Side-chain replacements in a minibinder for 5-formyltetrahydrofolate cyclo-ligase

Our target was 5-formyltetrahydrofolate cyclo-ligase from Chlamydiota.

The target sequence: MTYTKNKIRKEFIKIRNEIPFTRRAIAEKKAFKKIYSLNFSKILSFAPKTKEINIWNLNKKLAFENKLYLPKTVANELQIYEITDLDTQLIKGKFNILEPDPSKCKKADSIDISCVLVPAIVFDKNNNRLGYGRGFYDRFLKDLTCPILGIGFLEQLSKNMLPIEKHDIKLNHLLLF

The starting binder: MAELDPNRYGYDEDDEDVKIYNKLFNPRERRAFARLLRRLRSAGGSPRARDEFSDGLLDLLREASARIRREEQ

The two are predicted to dock like this:
């Protein structure tokens, strides 16, 4: 199963990396419009990596409206922080990924979150996902009762069922653009 | 909590979105996209019809992306 998961990850990383700029722009505009229209009050979003669907404009609007929370990995667990200013409250972590700066923003409790936006390498039609295999989201999401939405490009949808394990968390919905 | 829209995928039902996709597509791809839209509309946008539309749109987007990459080489 681990070998099969890694083969699928490689395939879909290539697919995602090869999405043309004009196609990305279409998807990202639709993602902003759709997600914002859902009108959740406290959103745990994500800091998109280079080839992930770029929701920074959504994140900026949510931060301005005091609705944005972002995750930081600490000792193999996710911590979440309230973000009101993307320009001053983020720092590049060890993997060149933007994350909350704990010295400049408040740590939050997961009970306060009304919706989670989750990225992945690939999704399937049963609302499963494969990420990079570290389990951070799965452990964090395990006890949440709010909607958990997978966010990505339509090209990240596998028509085949993904291999899943007992600890893998199933998403509530997929919003693929 | 707000009720989630059943529109799960990047399917397109309004004129602005159709125009955007048609700027991406070549003439053959535009005809395929038009067929997908007609099938979705004729089925009244049922969940099954939306899944079929999304499958077709996914295939079409992958084809268009491959074409665009070839043209850039």
């Amino acid at each position: 199963m681990t070998y099969t998961k890694n083969k699928i990850r490689k395939e879909f990383i290539k697919i995602r990396n090869e999405i043309p700029f004009t196609r990305r722009a279409i998807a990202e505009k639709k993602a902003f419009k759709k997600i914002y229209s859902l009108n959740f009050s406290k959103i745990l979003s994500f800091a998109p990596k280079t080839k992930e669907i770029n929701i920074w404009n959504l994140n900026k609007k949510l931060a301005f409206e005091n609705k944005l929370y972002l995750p930081k990995t600490v000792a193999n667990e996710l911590q979440i922080y309230e973000i009101t200013d993307l320009d001053t409250q983020l720092i590049k972590g060890k993997f060149n990924i933007l994350e909350p700066d704990p010295s400049k923003c408040k740590k939050a409790d997961s009970i306060d979150i009304s919706c989670v936006l989750v990225p992945a390498i690939v999704f399937d039609k049963n609302n499963n996902r494969l990420g990079y295999g570290r389990g951070f989201y799965d452990r964090f999401l395990k006890d949440l009762t709010c909607p958990i939405l997978g966010i990505g490009f339509l090209e990240q949808l596998s028509k085949n069922m993904l291999p899943i394990e007992k600890h893998d968390i199933k998403l509530n919905h997929l919003l693929l653009f | 909590m707000a009720e989630l829209d059943p529109n799960r995928y990047g399917y397109d039902e309004d004129d602005e979105d159709v125009k955007i996709y048609n700027k991406l597509f070549n003439p053959r791809e535009r005809r395929a996209f038009a067929r997908l839209l007609r099938r979705l509309r004729s089925a009244g946008g049922s969940p099954r019809a939306r899944d079929e539309f999304s499958d077709g749109l996914l295939d079409l987007l992958r084809e268009a992306s491959a074409r665009i990459r070839r043209e850039e080489q």

All structures and binding outcomes here were model predictions, and experiments might show something different.

The first design replaced binder residue L58, in helix 3, with tryptophan, and the computed binding call for L58→W was a loss. The leucine had rested against the target's L154, E155 and L157. The variant could not be placed reliably on the target, perhaps because the indole ring was too bulky there. The starting binder remained the current lead.

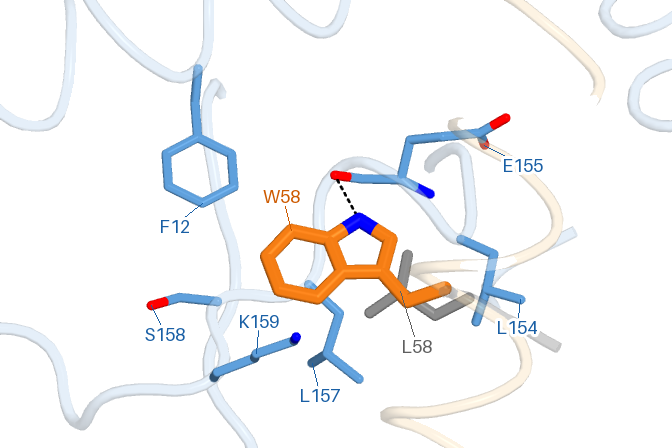
L58→W near target L154, E155 and L157, with the old side chain in gray, the new one in orange and target residues in blue. In every panel, a dashed line is a polar contact in that particular model; the text follows the consensus of the predictions, so the two can differ.

Once L58→Q was introduced instead, the predicted interaction strengthened. Glutamine still lay against target L154 and E155, and it added hydrogen bonds to the backbone of L154 and L157. So this apparently greasy patch also offered polar backbone groups, which an amide could satisfy and a leucine side chain could not. This design became the current lead.

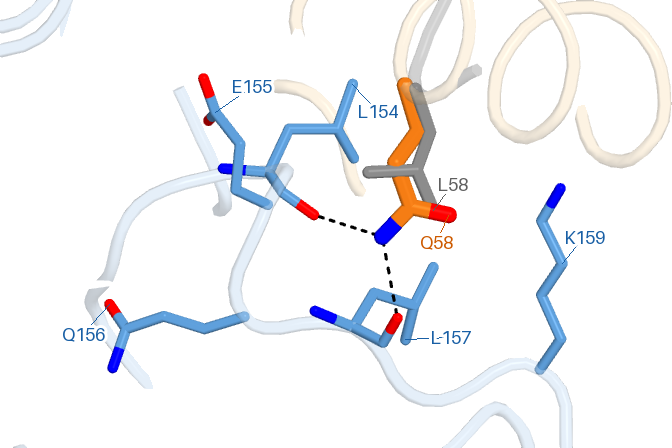
L58→Q beside target L154, E155, Q156 and L157.

For the Y21→K variant, in helix 1, the modelled affinity declined sharply. The tyrosine had leaned on target K30, and with lysine no dependable binding arrangement emerged. Trading an aromatic surface for a positive charge next to another lysine was a plausible cause.

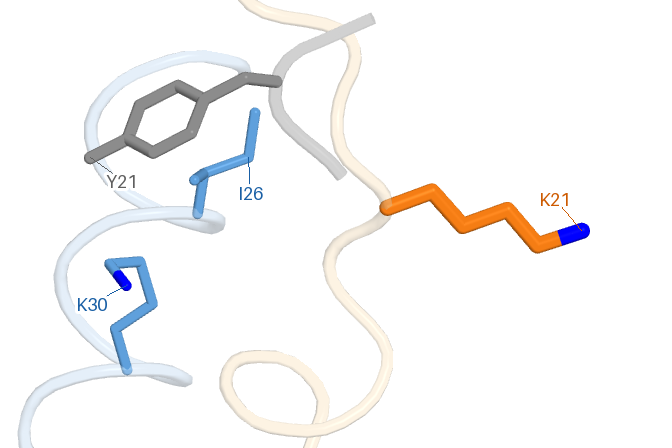
Y21→K, overlaid on the earlier design's pose, with target I26 and K30.

When the binder carried S54→L, in helix 3, its expected affinity fell steeply. The serine had only grazed target L154 and L157. Leucine might seem a natural partner for those two, but the complex became uncertain, suggesting too little room for a larger side chain.

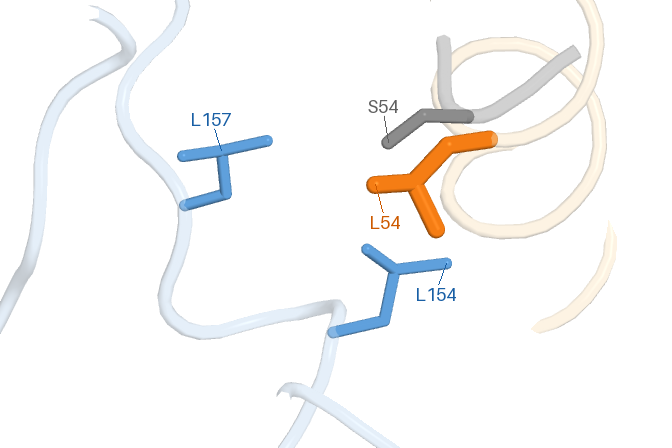
S54→L, overlaid on the earlier design's pose, with target L154 and L157.

The predicted binding call for D55→G, one residue along, was a loss. The aspartate had formed a salt bridge with target K125 and touched K159. Glycine made no lasting contact, and the binder's D51 lost its own hold on K125 as well. The two acids seemed to secure that lysine together, although glycine may also have loosened the helix.

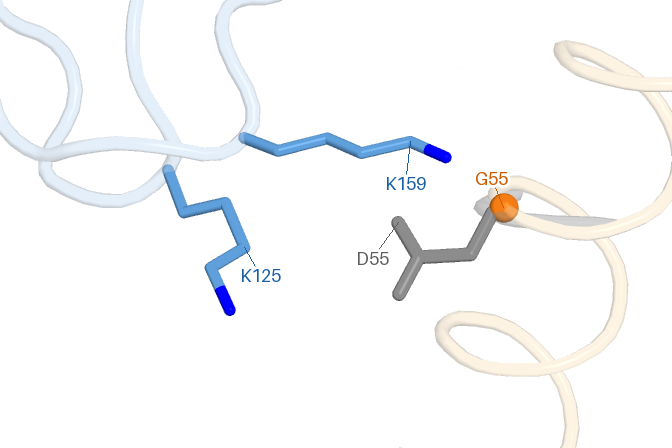
D55→G with target K125 and K159.

Once L24→Y was introduced into helix 1, the modelled interaction weakened greatly. The leucine had nestled against T22, R23 and I26 on a target helix. The variant had no convincing docked position, so I can only infer that the longer ring with its polar tip fitted that surface poorly.

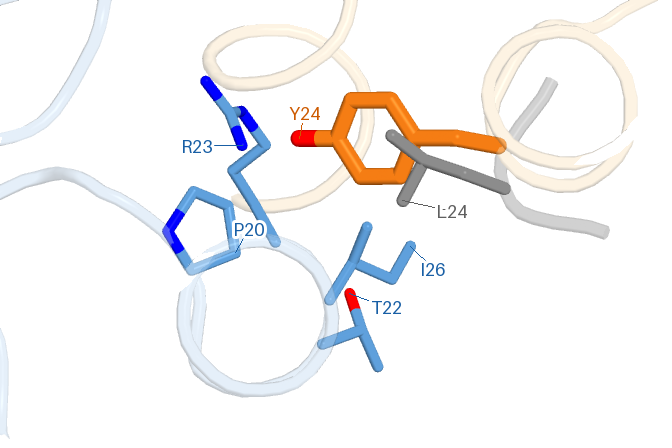
L24→Y among target P20, T22, R23 and I26.

For the D55→E variant, the predicted affinity declined severely. Aspartate had engaged target K125 and K159, whereas glutamate left the binder's placement unresolved. The charge was the same and the side chain just one carbon longer. Taken with the glycine result, this suggested that both charge and reach mattered here.

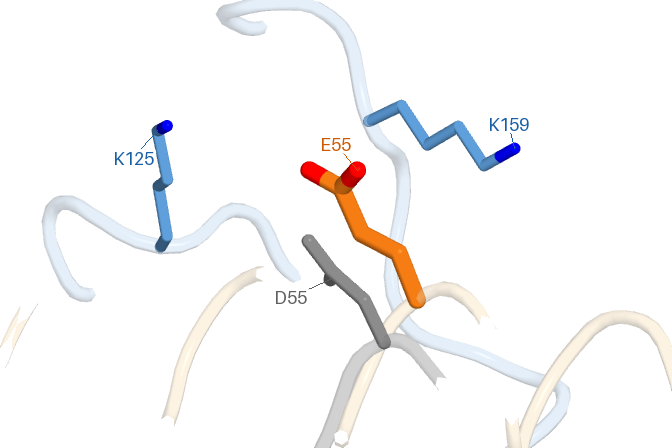
D55→E with target K125 and K159.

With R69→G near the end of helix 3, the binder's expected affinity fell. The arginine had lain along target E18 and hydrogen-bonded to its backbone, and glycine did neither. Salt bridges from binder E16 to target K33 and from binder D51 to target K125 also disappeared, so the arginine may have helped to steady the wider interface.

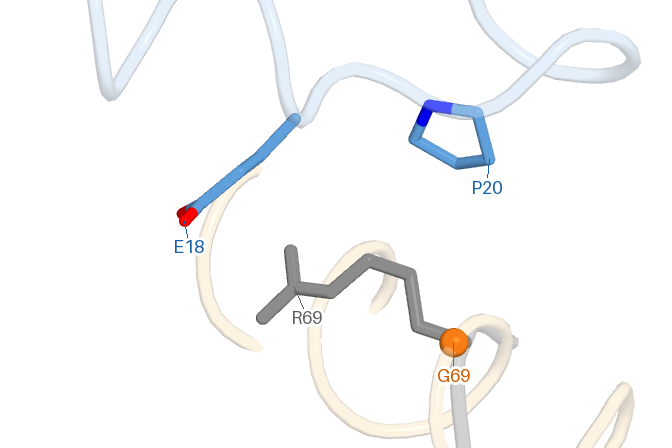
R69→G near target E18 and P20.

The computed binding call for N7→M, in the binder's opening loop, was essentially no change. Neither side chain kept in contact with the target. Elsewhere, binder M1 picked up target P147, while binder E16, D51 and R69 gave up contacts, with little apparent net effect. The replacement was not carried forward.

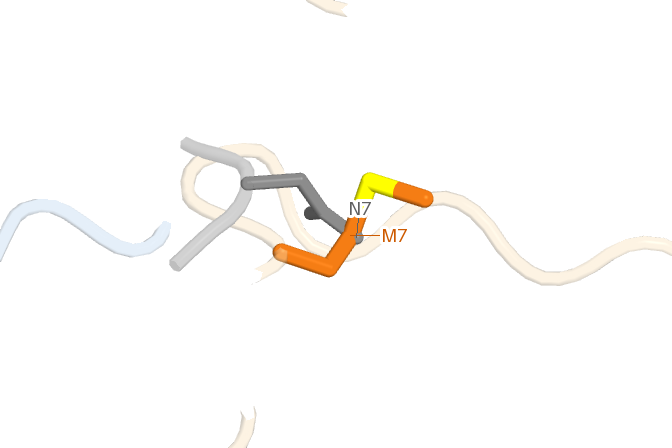
N7→M, with no target residue near enough to be drawn.

Once S65→T was introduced into helix 3, the predicted interaction weakened. Both residues sat against target P20. Binder L61 gained contact with target E155, but the bridge from binder E16 to target K33 was lost, as was binder R69's hydrogen bond to the target's E18 backbone. The extra methyl group may have nudged the helix out of position.

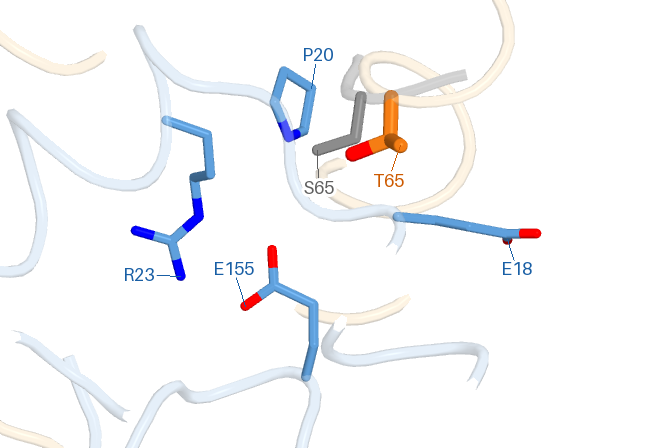
S65→T with target E18, P20, R23 and E155.

For the R8→K variant, back in the opening loop, the modelled affinity held roughly steady. Arginine had hydrogen-bonded to the backbone of target K125, while lysine merely brushed target L174 and L175. A new hydrogen bond from the binder's L4 backbone to target H173 possibly compensated. The current lead still carried only L58→Q.

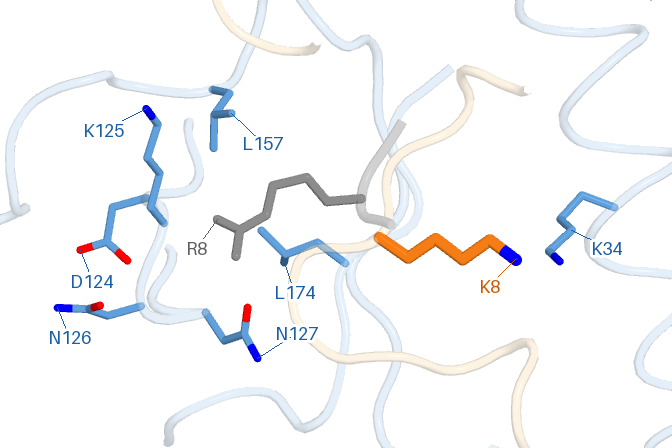
R8→K near target K125, N126, N127 and L174.

When the binder carried D51→Q, in helix 3, its expected affinity dropped a long way. The aspartate had pressed against target K125 in a salt bridge, and the neutral amide gave no trustworthy complex. Losing the charge was a likely reason, though the added length could have contributed.

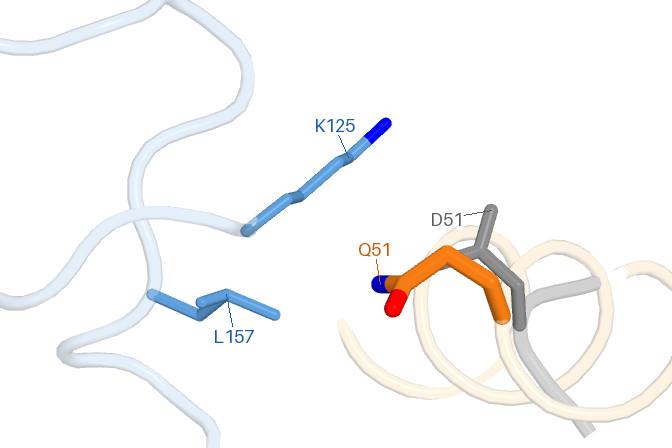
D51→Q with target K125 and L157.

The predicted binding call for Y11→L, in the opening loop, was a gain. Tyrosine had made glancing contact with target K30, and leucine lightly touched target L154 instead. A hydrophobic partner may have suited this position better, but such faint contacts did not fully explain the result. This design, which kept Q58, became the current lead.

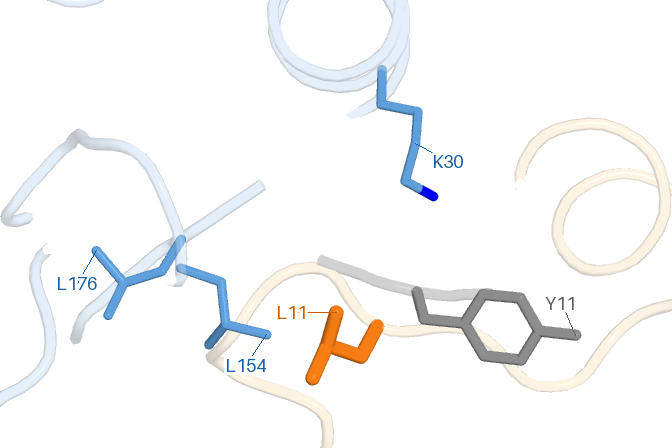
Y11→L with target K30, L154 and L176.

Once I20→D was introduced into helix 1, the computed interaction strengthened. Aspartate preserved the contact that isoleucine had made with target I26 and added salt bridges to target K29 and K30. Nearby, binder E16 paired with K29 and binder D17 settled against K30. An acid apparently complemented this lysine-rich target helix, and D20 joined Q58 and L11 in the current lead.

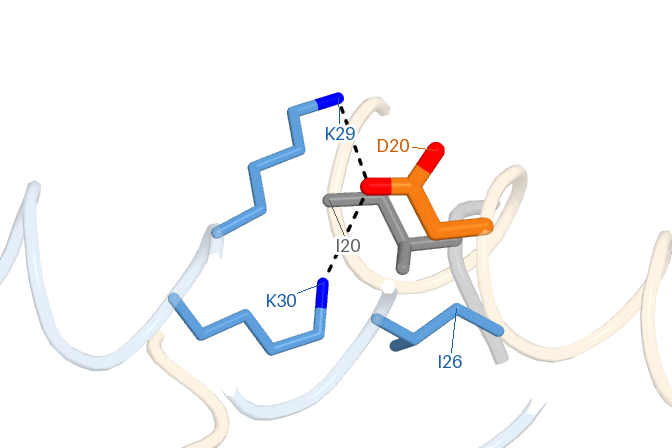
I20→D with target I26, K29 and K30.

For the L61→D variant, in helix 3, the predicted affinity declined drastically. The leucine had lain against target R23 and L154, and with aspartate the binder found no well-defined position. Despite the nearby arginine, this site probably needed a nonpolar surface, since burying a carboxylate is costly. The current lead kept its leucine.

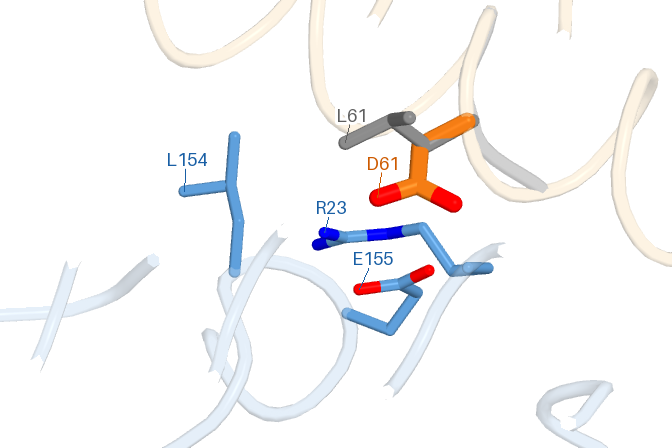
L61→D, overlaid on the earlier design's pose, with target R23, L154 and E155.

With E13→I in the opening loop, the binder's expected affinity rose. Glutamate had made no persistent contact, and isoleucine only skimmed target K30. That lysine gained a hydrogen bond to the backbone of binder D12 and lost its contact with binder Y21. The benefit may therefore have come indirectly, through the way the loop sat. This replacement was kept too.

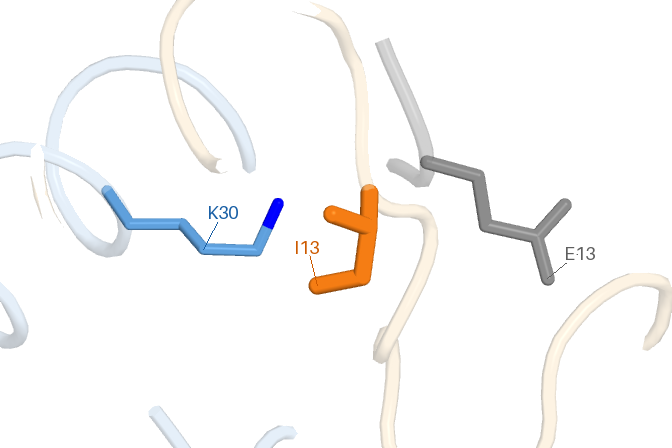
E13→I beside target K30.

That brought us to the best design of the series, which combined Y11→L, E13→I, I20→D and L58→Q. It was predicted to bind far better than the starting binder, and its interface was modelled with confidence.

Its sequence: MAELDPNRYGLDIDDEDVKDYNKLFNPRERRAFARLLRRLRSAGGSPRARDEFSDGLQDLLREASARIRREEQ

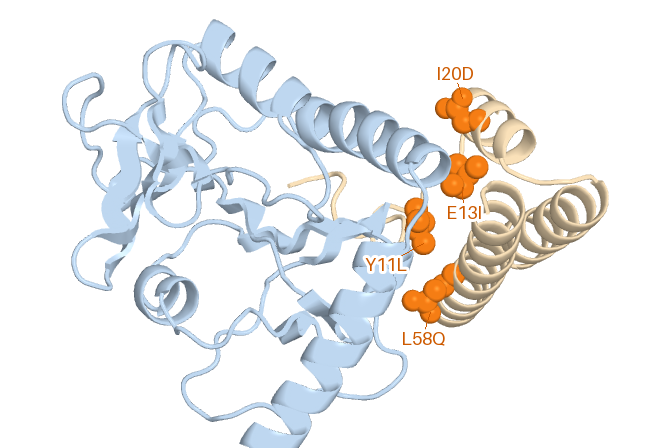
The whole final complex, with the target in pale blue, the binder in pale orange and the side chains that differ from the start as orange spheres.

So what did this target want from a binder? Around target L154 and L157, the predictions favored hydrophobic contact from binder L11, L57 and L61, with a glutamine at 58 to hydrogen-bond to the target's backbone. Along the target helix bearing R23 and I26, they favored leucine at binder position 24 and tyrosine at 21. Near target E18 and P20, they preferred the binder's small S65 and long, hydrogen-bonding R69.

The predictions also favored short acids facing the target's lysines: binder D51 and D55 at K125, and binder D20 near K29 and K30. The opening loop was more forgiving, tolerating the replacements tried at 7 and 8 and preferring isoleucine to glutamate at 13.

What they disfavored was added bulk at binder positions 24, 54, 58 and 65, lysine at 21, aspartate at 61, a neutral amide at 51, a longer acid at 55, and glycine at 55 or 69. In short, the modelled target rewarded closely fitting side chains on its hydrophobic patches and acids of suitable reach opposite its lysines.